Student: This site on a Streptomyces ANTAR domain-containing protein mixes greasy helix surfaces with positively charged side chains and a loop. How does an antibody Fv cover the nonpolar parts while satisfying the polar ones?

The target is: MAEVVELRATNQQLGRAMASRAVIDQARGMVMALALCSSENAWDLLVGVSQHCNIKLRDVAAALVATTKGRTLPEPIRRELRRALRRFHAADRR

The starting design is: VH: QITLKESGPTLVKPTQTLTLTCTFSGFSDDPYATADSWIRQPPGKALEWLALIALGNIVVNNPSLKSRLTVTKDTSKNQVVLTMTNMDPVDTATYYCARADSSTKRTYWGQGTLVTVSS VL: DIQMTQSPSSLSTSVGDRVTITCRASQGIDDYLAWYQQKPGKAPKLLIYEASTLQSGVASRFSGSGSGTDFTFTISSLQPEDVATYFCQQNDDAPLTFGQGTKLEIK

Modelled complex:
């Protein structure tokens, strides 16, 4: 009984970790398309948005991916994404 | 004054390509606030989602129509364009554009345009 | 694809009556469900999103509930202007899919 419960909890933890990585990878791909940038720059942008919003990286990523399902981007994330993309494009033009 | 308006031909022959334009007016300039969709409704039937474009350039197409659809957005003209190839009489429907906008927290629909496909 | 099944397909009732329409998803969609009203010759109008959240400017007699696979739309007291077709839409996964609609009429 206890061994089965521990195995199920461990499998749930692994499943959640894999799901988080998948959604973060999807959001990174979306940022690469939005900013026409490298995978590394997209990662840095996502982390920066997460830090400025004080919102977990997984939740920022999930909000971005939800736009492909017709949902809109929540205002804090939208504001910080816009700022990050403006900075990125301004530096790129130099 | 917020509006969406579909424009394009109302009669198309089989095999021709349909191009429809949705023009947005009265919205803010924030492309990150919106998800824009194309939806159609055959006469007397359910709505069918065709595609969306989010964040200005992230496109998702209905998989059953993916090879026939192209969606683009021109932010300088406030327009989203749908192109659908190889039209068939079964594609006769009212075509709508719609916008979900996080700035206003509302979803807006155009009035729709009936496209008839017949020889 | 996520199929949305509405019940009933049509409903005829009296002004002042309570109206209930149900929508079932072929898989769990959490609360990612919207309800629309469509009058003949007009574009759909969003009434409720996220299963239970009333769109701004929509009358309080409209409500929604449910999560997962089973959802309910309610008009607490039917008014003459509520004659329309009502349908649900899921936005949990693409393709975004709609119910077939419920035509509401007054006796």
């Amino acid at each position: 009984m206890a061994e089965v419960v521990e195995l199920r909890a461990t499998n749930q933890q692994l499943g959640r970790a894999m799901a988080s990585r998948a959604v973060i990878d999807q959001a990174r791909g979306m940022v690469m398309a939005l900013a026409l940038c490298s995978s590394e720059n997209a990662w840095d942008l996502l982390v920066g948005v997460s830090q400025h919003c004080n919102i977990k990286l997984r939740d920022v990523a999930a909000a971005l991916v939800a736009t492909t399902k017709g949902r809109t981007l929540p205002e804090p994330i939208r504001r910080e994404l816009r700022r990050a993309l403006r900075r990125f494009h301004a530096a790129d033009r130099r | 004054q917020i509006t969406l308006k579909e424009s394009g031909p109302t009669l198309v022959k089989p095999t021709q390509t349909l191009t429809l334009t949705c023009t947005f007016s009265g919205f803010s300039d924030d492309p990150y606030a919106t998800a824009d969709s194309w939806i159609r409704q055959p006469p007397g039937k359910a709505l069918e989602w065709l595609a969306l474009i989010a964040l200005g350039n992230i496109v998702v197409n209905n998989p059953s129509l993916k090879s026939r659809l192209t969606v683009t957005k021109d932010t300088s003209k406030n327009q989203v364009v749908l192109t659908m190839t190889n039209m068939d009489p079964v594609d006769t429907a009212t075509y709508y554009c719609a916008r979900a906008d996080s700035s206003t927290k509302r979803t807006y629909w155009g009035q729709g345009t009936l496209v008839t496909v017949s020889s | 694809d996520i199929q949305m099944t509405q019940s009933p397909s049509s409903l005829s009732t009296s002004v002042g009556d309570r109206v209930t329409i149900t929508c079932r998803a072929s898989q769990g969609i959490d609360d990612y469900l919207a309800w629309y009203q469509q009058k003949p010759g007009k574009a759909p109008k969003l009434l409720i999103y996220e299963a239970s959240t009333l769109q701004s400017g929509v009358a309080s007699r409209f409500s929604g509930s449910g999560s997962g696979t089973d959802f309910t739309f309610t008009i607490s007291s039917l008014q003459p202007e509520d004659v329309a077709t009502y349908f649900c839409q899921q936005n949990d996964d693409a393709p975004l899919t709609f119910g077939q609609g419920t035509k509401l009429e007054i006796k």

Tutor: We can compare each candidate with the current lead, beginning with that design. Every structure and outcome here is computed, with no experimental confirmation. Numbering is sequential along each chain and follows no antibody scheme.

Student: After light-chain D93Q, does predicted binding go down?

Tutor: Yes, sharply. The aspartate only grazes target K69, and the glutamine version has no reliable pose. Losing a negative charge near that lysine may matter, though so faint a contact hardly explains the size of the drop.

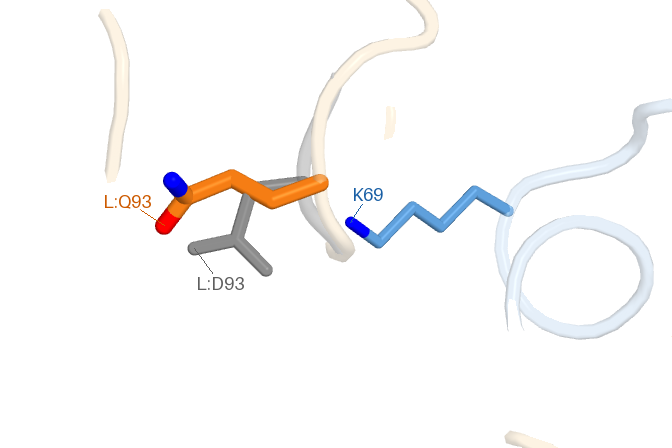
Light-chain D93Q is overlaid on the earlier pose beside target K69, with the old side chain gray, the new one orange and the target blue. Each close-up shows one of several predicted models, with close polar atoms joined by dashes; the discussion ignores those that don't recur across predictions.

Student: Is the heavy-chain I58Y candidate a better binder than the current lead?

Tutor: No, they are predicted to be on par. In CDR-H2, isoleucine rests against target L34, whereas tyrosine reaches target M30, A33 and T68. The trade seems to balance out, and isoleucine stays.

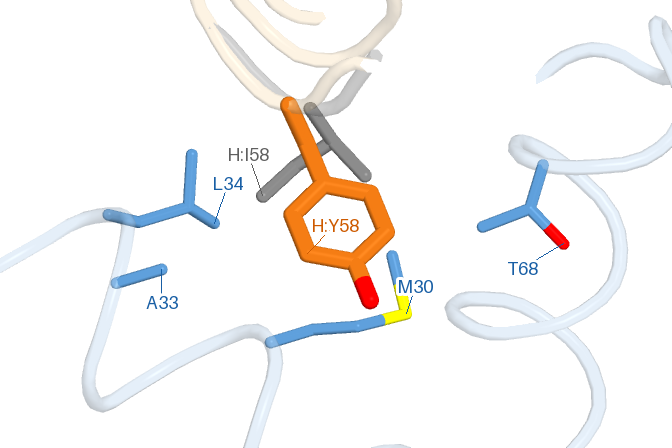
Heavy-chain I58Y is shown with target M30, A33, L34 and T68.

Student: What does heavy-chain V60L do to affinity?

Tutor: Predicted affinity falls steeply. Valine sits against target T68, and with leucine the binder cannot be placed with confidence. Both are hydrophobic, so the trouble is probably size or shape.

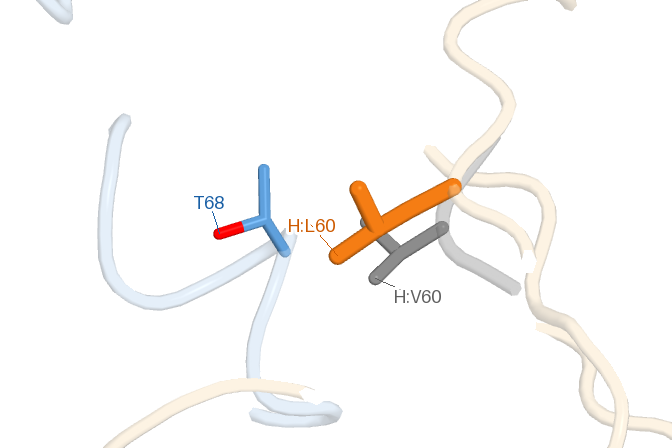
Heavy-chain V60L is shown with target T68.

Student: If the current lead acquires heavy-chain S102N, which way does binding move?

Tutor: Far downward, the prediction says. This CDR-H3 serine lies against target T72 and hydrogen-bonds to target R78 and the backbone of target L73. Asparagine yields no trustworthy pose. Its longer amide may not fit where the small hydroxyl does.

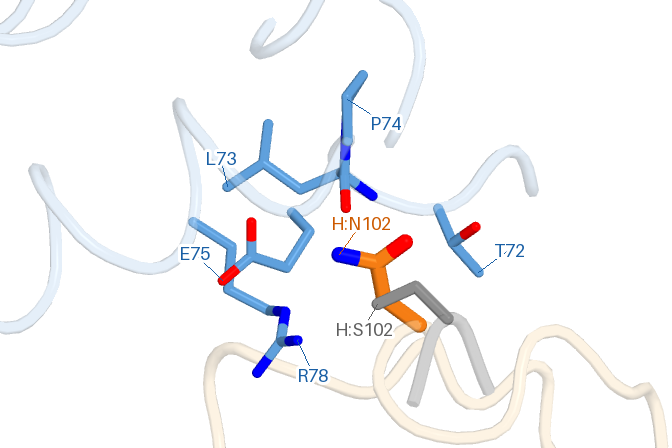
Heavy-chain S102N is overlaid on the earlier pose near target T72, L73 and R78.

Student: Does binding drop with heavy-chain S102V?

Tutor: Yes, a large drop is predicted, and the pose is again uncertain. Valine is compact but branched, and cannot make serine's side-chain hydrogen bonds. Taken with asparagine, this suggests that both small size and a hydroxyl matter.

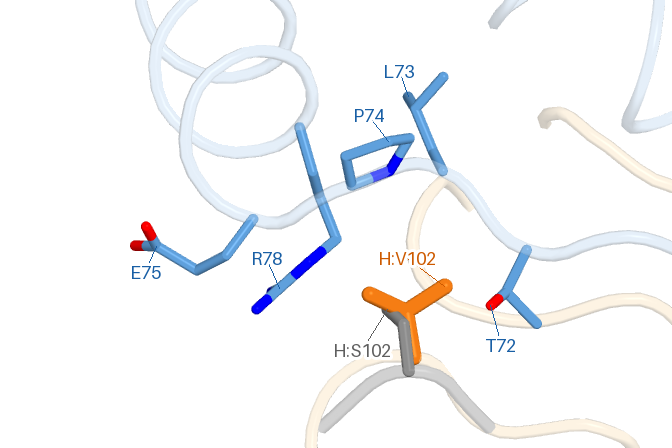
Heavy-chain S102V is overlaid on the earlier pose near target T72, L73 and R78.

Student: Does light-chain D93F make a better binder?

Tutor: No, it is predicted to be far poorer, with no dependable pose. Phenylalanine and glutamine are very different, yet both remove the acid near target K69, which points toward charge as the cause.

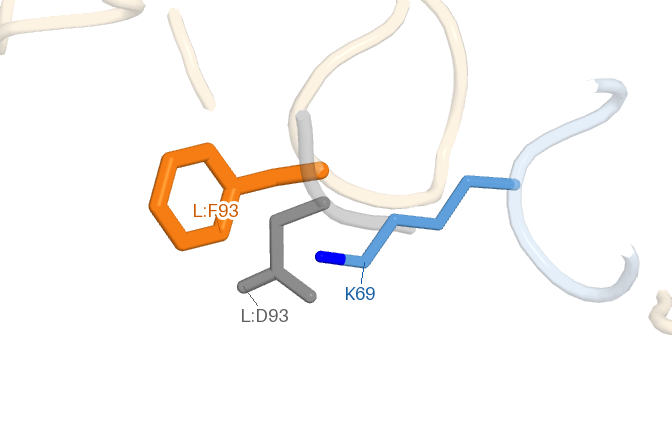
Light-chain D93F is shown with target K69.

Student: How does heavy-chain D30N affect affinity?

Tutor: Computed affinity decreases greatly. This CDR-H1 aspartate lies against target R78 and forms salt bridges with both it and target R82. Asparagine is similar in shape but neutral, and leaves the pose unresolved, so the charge is probably what counts.

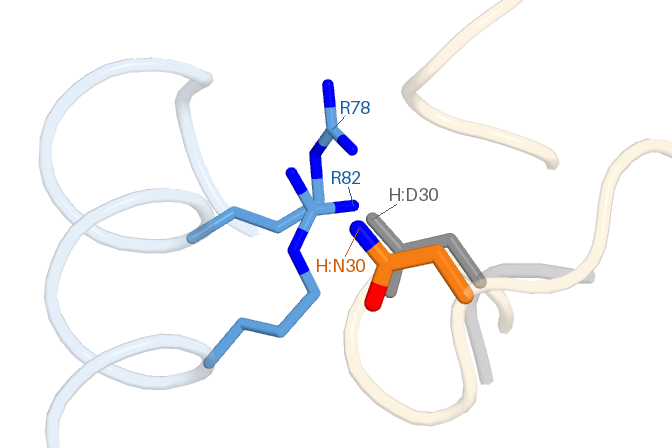
Heavy-chain D30N is overlaid on the earlier pose beside target R78 and R82.

Student: Suppose the current lead takes heavy-chain Y32L. Where does binding go?

Tutor: Upward, by prediction, and this candidate becomes the current lead. Tyrosine touches target R78, R82 and L85; leucine keeps these and adds target L81. Its branched aliphatic side chain seems to nest better among the leucines and the nonpolar stems of the arginines. Elsewhere, light-chain D93 gains a salt bridge with target K69.

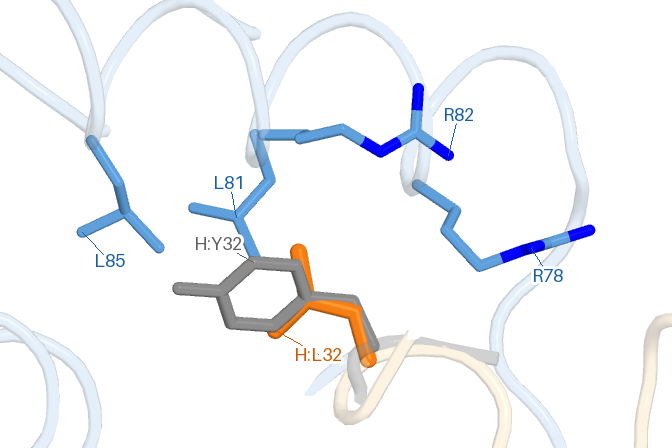
Heavy-chain Y32L is shown with target R78, L81, R82 and L85.

Student: Does heavy-chain I58V lower binding?

Tutor: Yes, predicted binding goes down. In the current lead, isoleucine touches target M30 and L34, while valine reaches only M30. Being a carbon smaller probably leaves it covering less of this greasy patch.

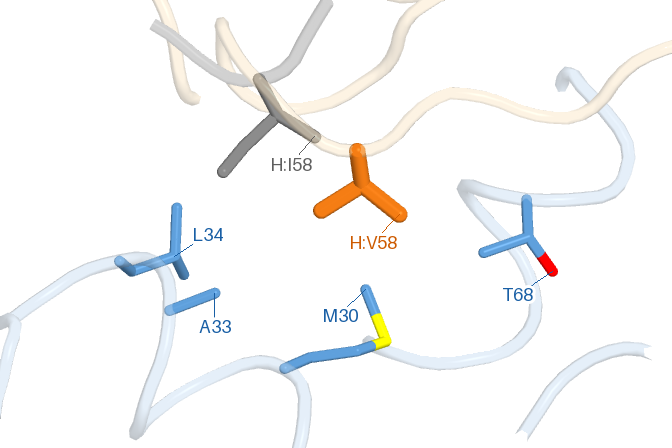
Heavy-chain I58V is shown with target M30, A33, L34 and T68.

Student: Is the heavy-chain N57V candidate better than the current lead?

Tutor: Yes, it is the better predicted binder and takes over as the current lead. Asparagine only brushes target A33 and L34, whereas valine settles against L34. A nonpolar side chain plausibly suits that leucine better, even though heavy-chain I58 gives up its own contact with it.

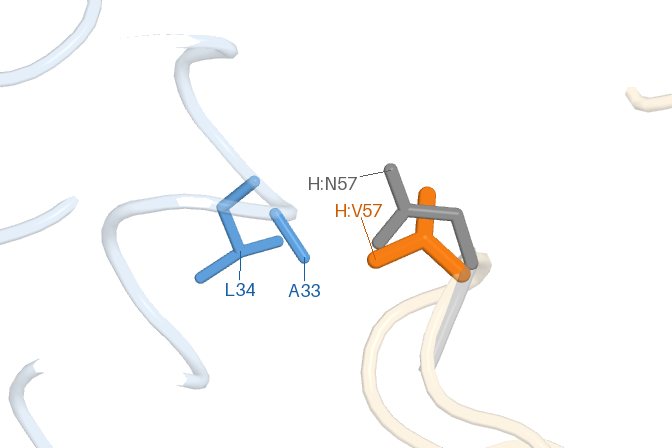
Heavy-chain N57V is shown with target A33 and L34.

Student: What is the effect of heavy-chain A100N on affinity?

Tutor: Nothing discernible in the prediction. Alanine hardly reaches target G70 and T72; asparagine hydrogen-bonds to the G70 backbone and leans on T72. The cost of stripping water from the amide may cancel that gain, and alanine stays.

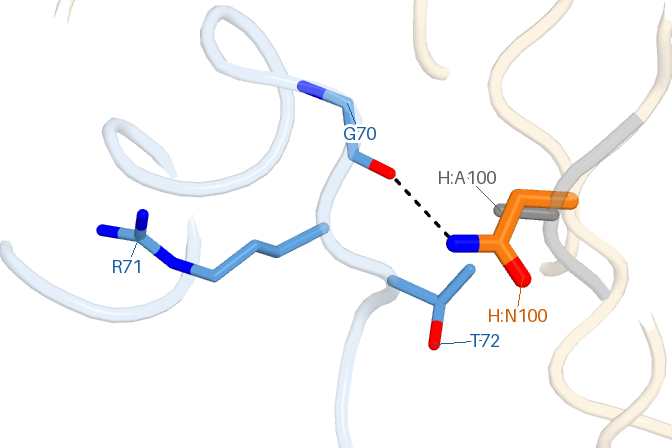
Heavy-chain A100N is shown with target G70, R71 and T72.

Student: Which way would binding move with heavy-chain L32W?

Tutor: Steeply downward, as modelled. Leucine's contacts with target R78, L81, R82 and L85 all vanish, and tryptophan touches target L34 instead. The double ring is probably too bulky for a spot that also favors leucine over tyrosine.

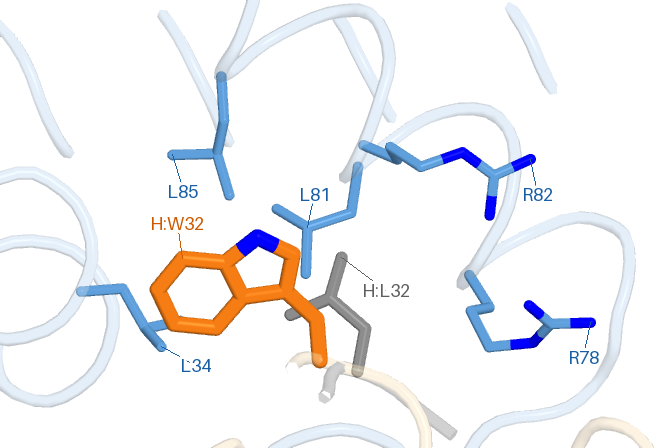
Heavy-chain L32W is shown with target L34, R78, L81, R82 and L85.

Student: After heavy-chain A35N, does binding fall?

Tutor: No, it is predicted to rise, making this the current lead. Asparagine keeps alanine's contact with target G70 and adds hydrogen bonds to the backbone of target T67 and R71. An amide can both donate and accept, which seems to suit this stretch of backbone. Heavy-chain L55 also gains a contact with target L73.

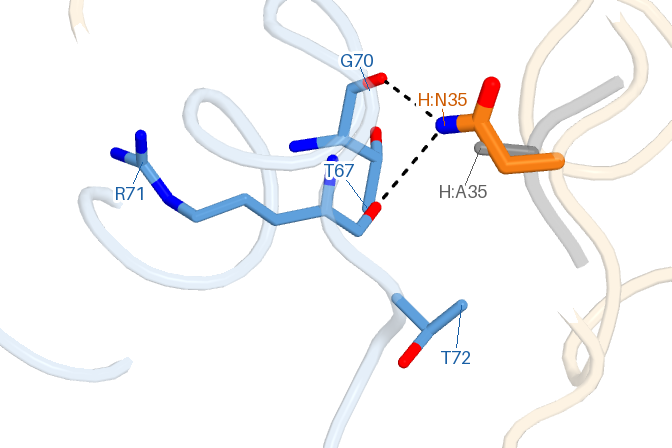
Heavy-chain A35N is shown with target T67, G70, R71 and T72.

Student: Does light-chain D93E give a better binder?

Tutor: No, the two are predicted to be level, so aspartate stays. Its salt bridge with target K69 gives way to a glancing contact from glutamate. Since the neutral replacements fare so badly in the starting design, nearby negative charge may matter more than an exact pairing.

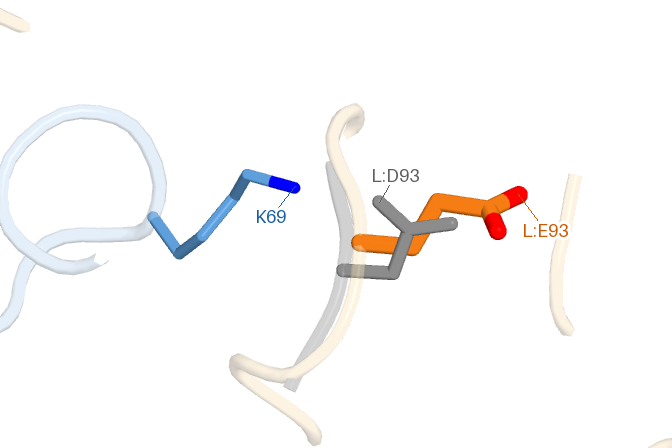
Light-chain D93E is shown with target K69.

Student: How does affinity respond to heavy-chain S103D?

Tutor: Computed affinity is about the same. Serine scarcely meets target R78, and aspartate forms a salt bridge with it. However, heavy-chain S102 loses its hydrogen bond to the backbone of target L73, perhaps offsetting the gain. The substitution is not kept.

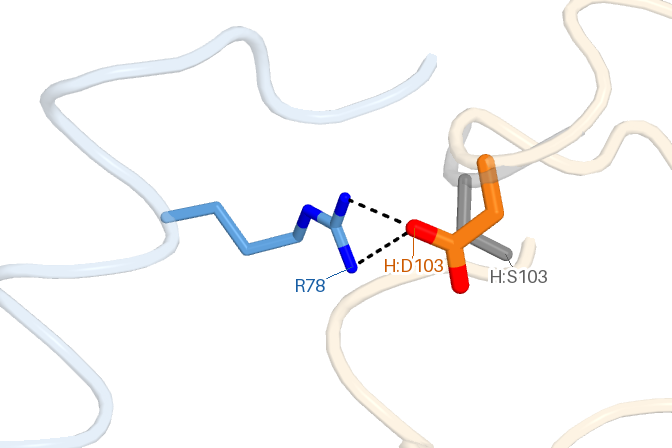
Heavy-chain S103D is shown with target R78.

Student: If the current lead acquires heavy-chain V60H, where does binding head?

Tutor: It is expected to fall a long way. Valine's close contact with target T68 dwindles to a faint one with histidine. As with leucine, a larger side chain seems unable to use this space.

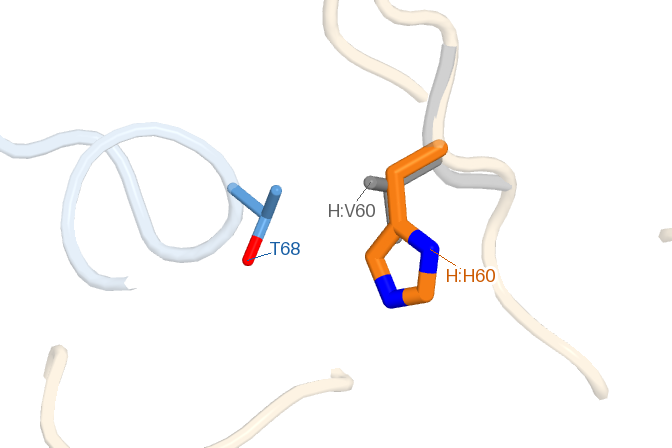
Heavy-chain V60H is shown with target T68.

Student: Does binding go down with heavy-chain S103R?

Tutor: No, predicted binding stays level, and serine remains. Arginine lies against target R78, which serine only skims, but heavy-chain A33 loses its contact with that residue. Heavy-chain S102 also exchanges its hydrogen bonds to target L73 and R78 for one to target E75. The rearrangement appears to break even.

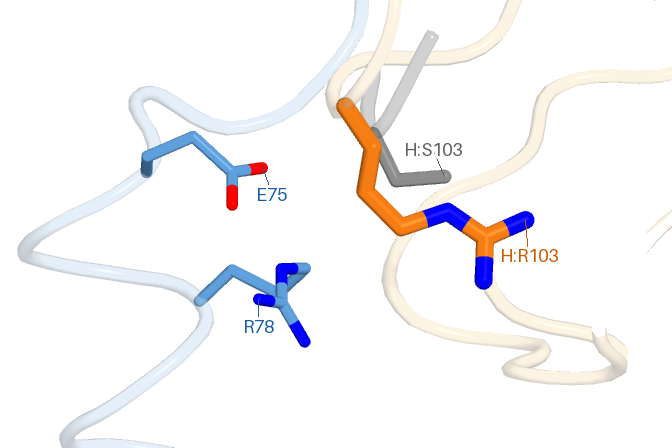
Heavy-chain S103R is shown with target E75 and R78.

Student: Which design ranks highest overall?

Tutor: The one carrying heavy-chain Y32L/A35N/N57V. It is predicted to bind far better than the start, and its interface is modelled with confidence.

Its sequence is: VH: QITLKESGPTLVKPTQTLTLTCTFSGFSDDPLATNDSWIRQPPGKALEWLALIALGVIVVNNPSLKSRLTVTKDTSKNQVVLTMTNMDPVDTATYYCARADSSTKRTYWGQGTLVTVSS VL: DIQMTQSPSSLSTSVGDRVTITCRASQGIDDYLAWYQQKPGKAPKLLIYEASTLQSGVASRFSGSGSGTDFTFTISSLQPEDVATYFCQQNDDAPLTFGQGTKLEIK

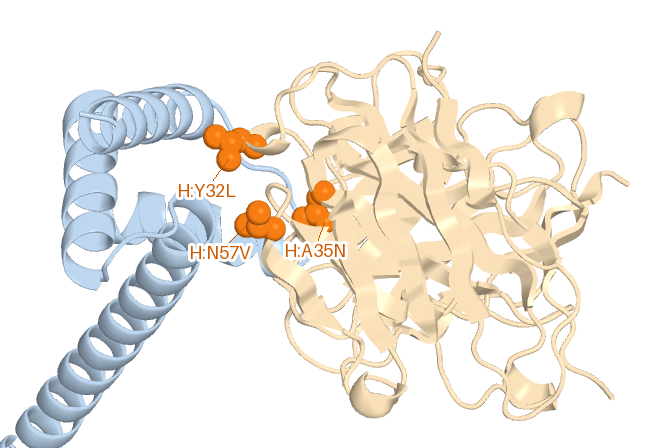
The whole final complex shows the target in pale blue, the binder in pale orange and the side chains of heavy-chain Y32L/A35N/N57V as orange spheres.

Student: So what does this target want from a binder?

Tutor: The predictions favor acids facing its positive charges: heavy-chain D30 at target R78 and R82, and aspartate or glutamate at light-chain 93 near target K69.

On the helices, they favor aliphatic side chains of matching size. That means heavy-chain L32 against target L81 and L85, heavy-chain V57 against target L34, and heavy-chain V60 against target T68. Heavy-chain I58 covers target M30, and tyrosine does about as well at that position in the starting design.

Along the target's loop, they favor small polar groups that reach the backbone, namely heavy-chain N35 and S102.

They argue against neutralizing either acid, putting tryptophan at heavy-chain 32, enlarging heavy-chain 60, shortening heavy-chain 58, or replacing heavy-chain S102 with asparagine or valine. An extra hydrogen bond or salt bridge, as at heavy-chain 100 or 103, need not improve predicted binding, so weigh each new contact against what it may cost.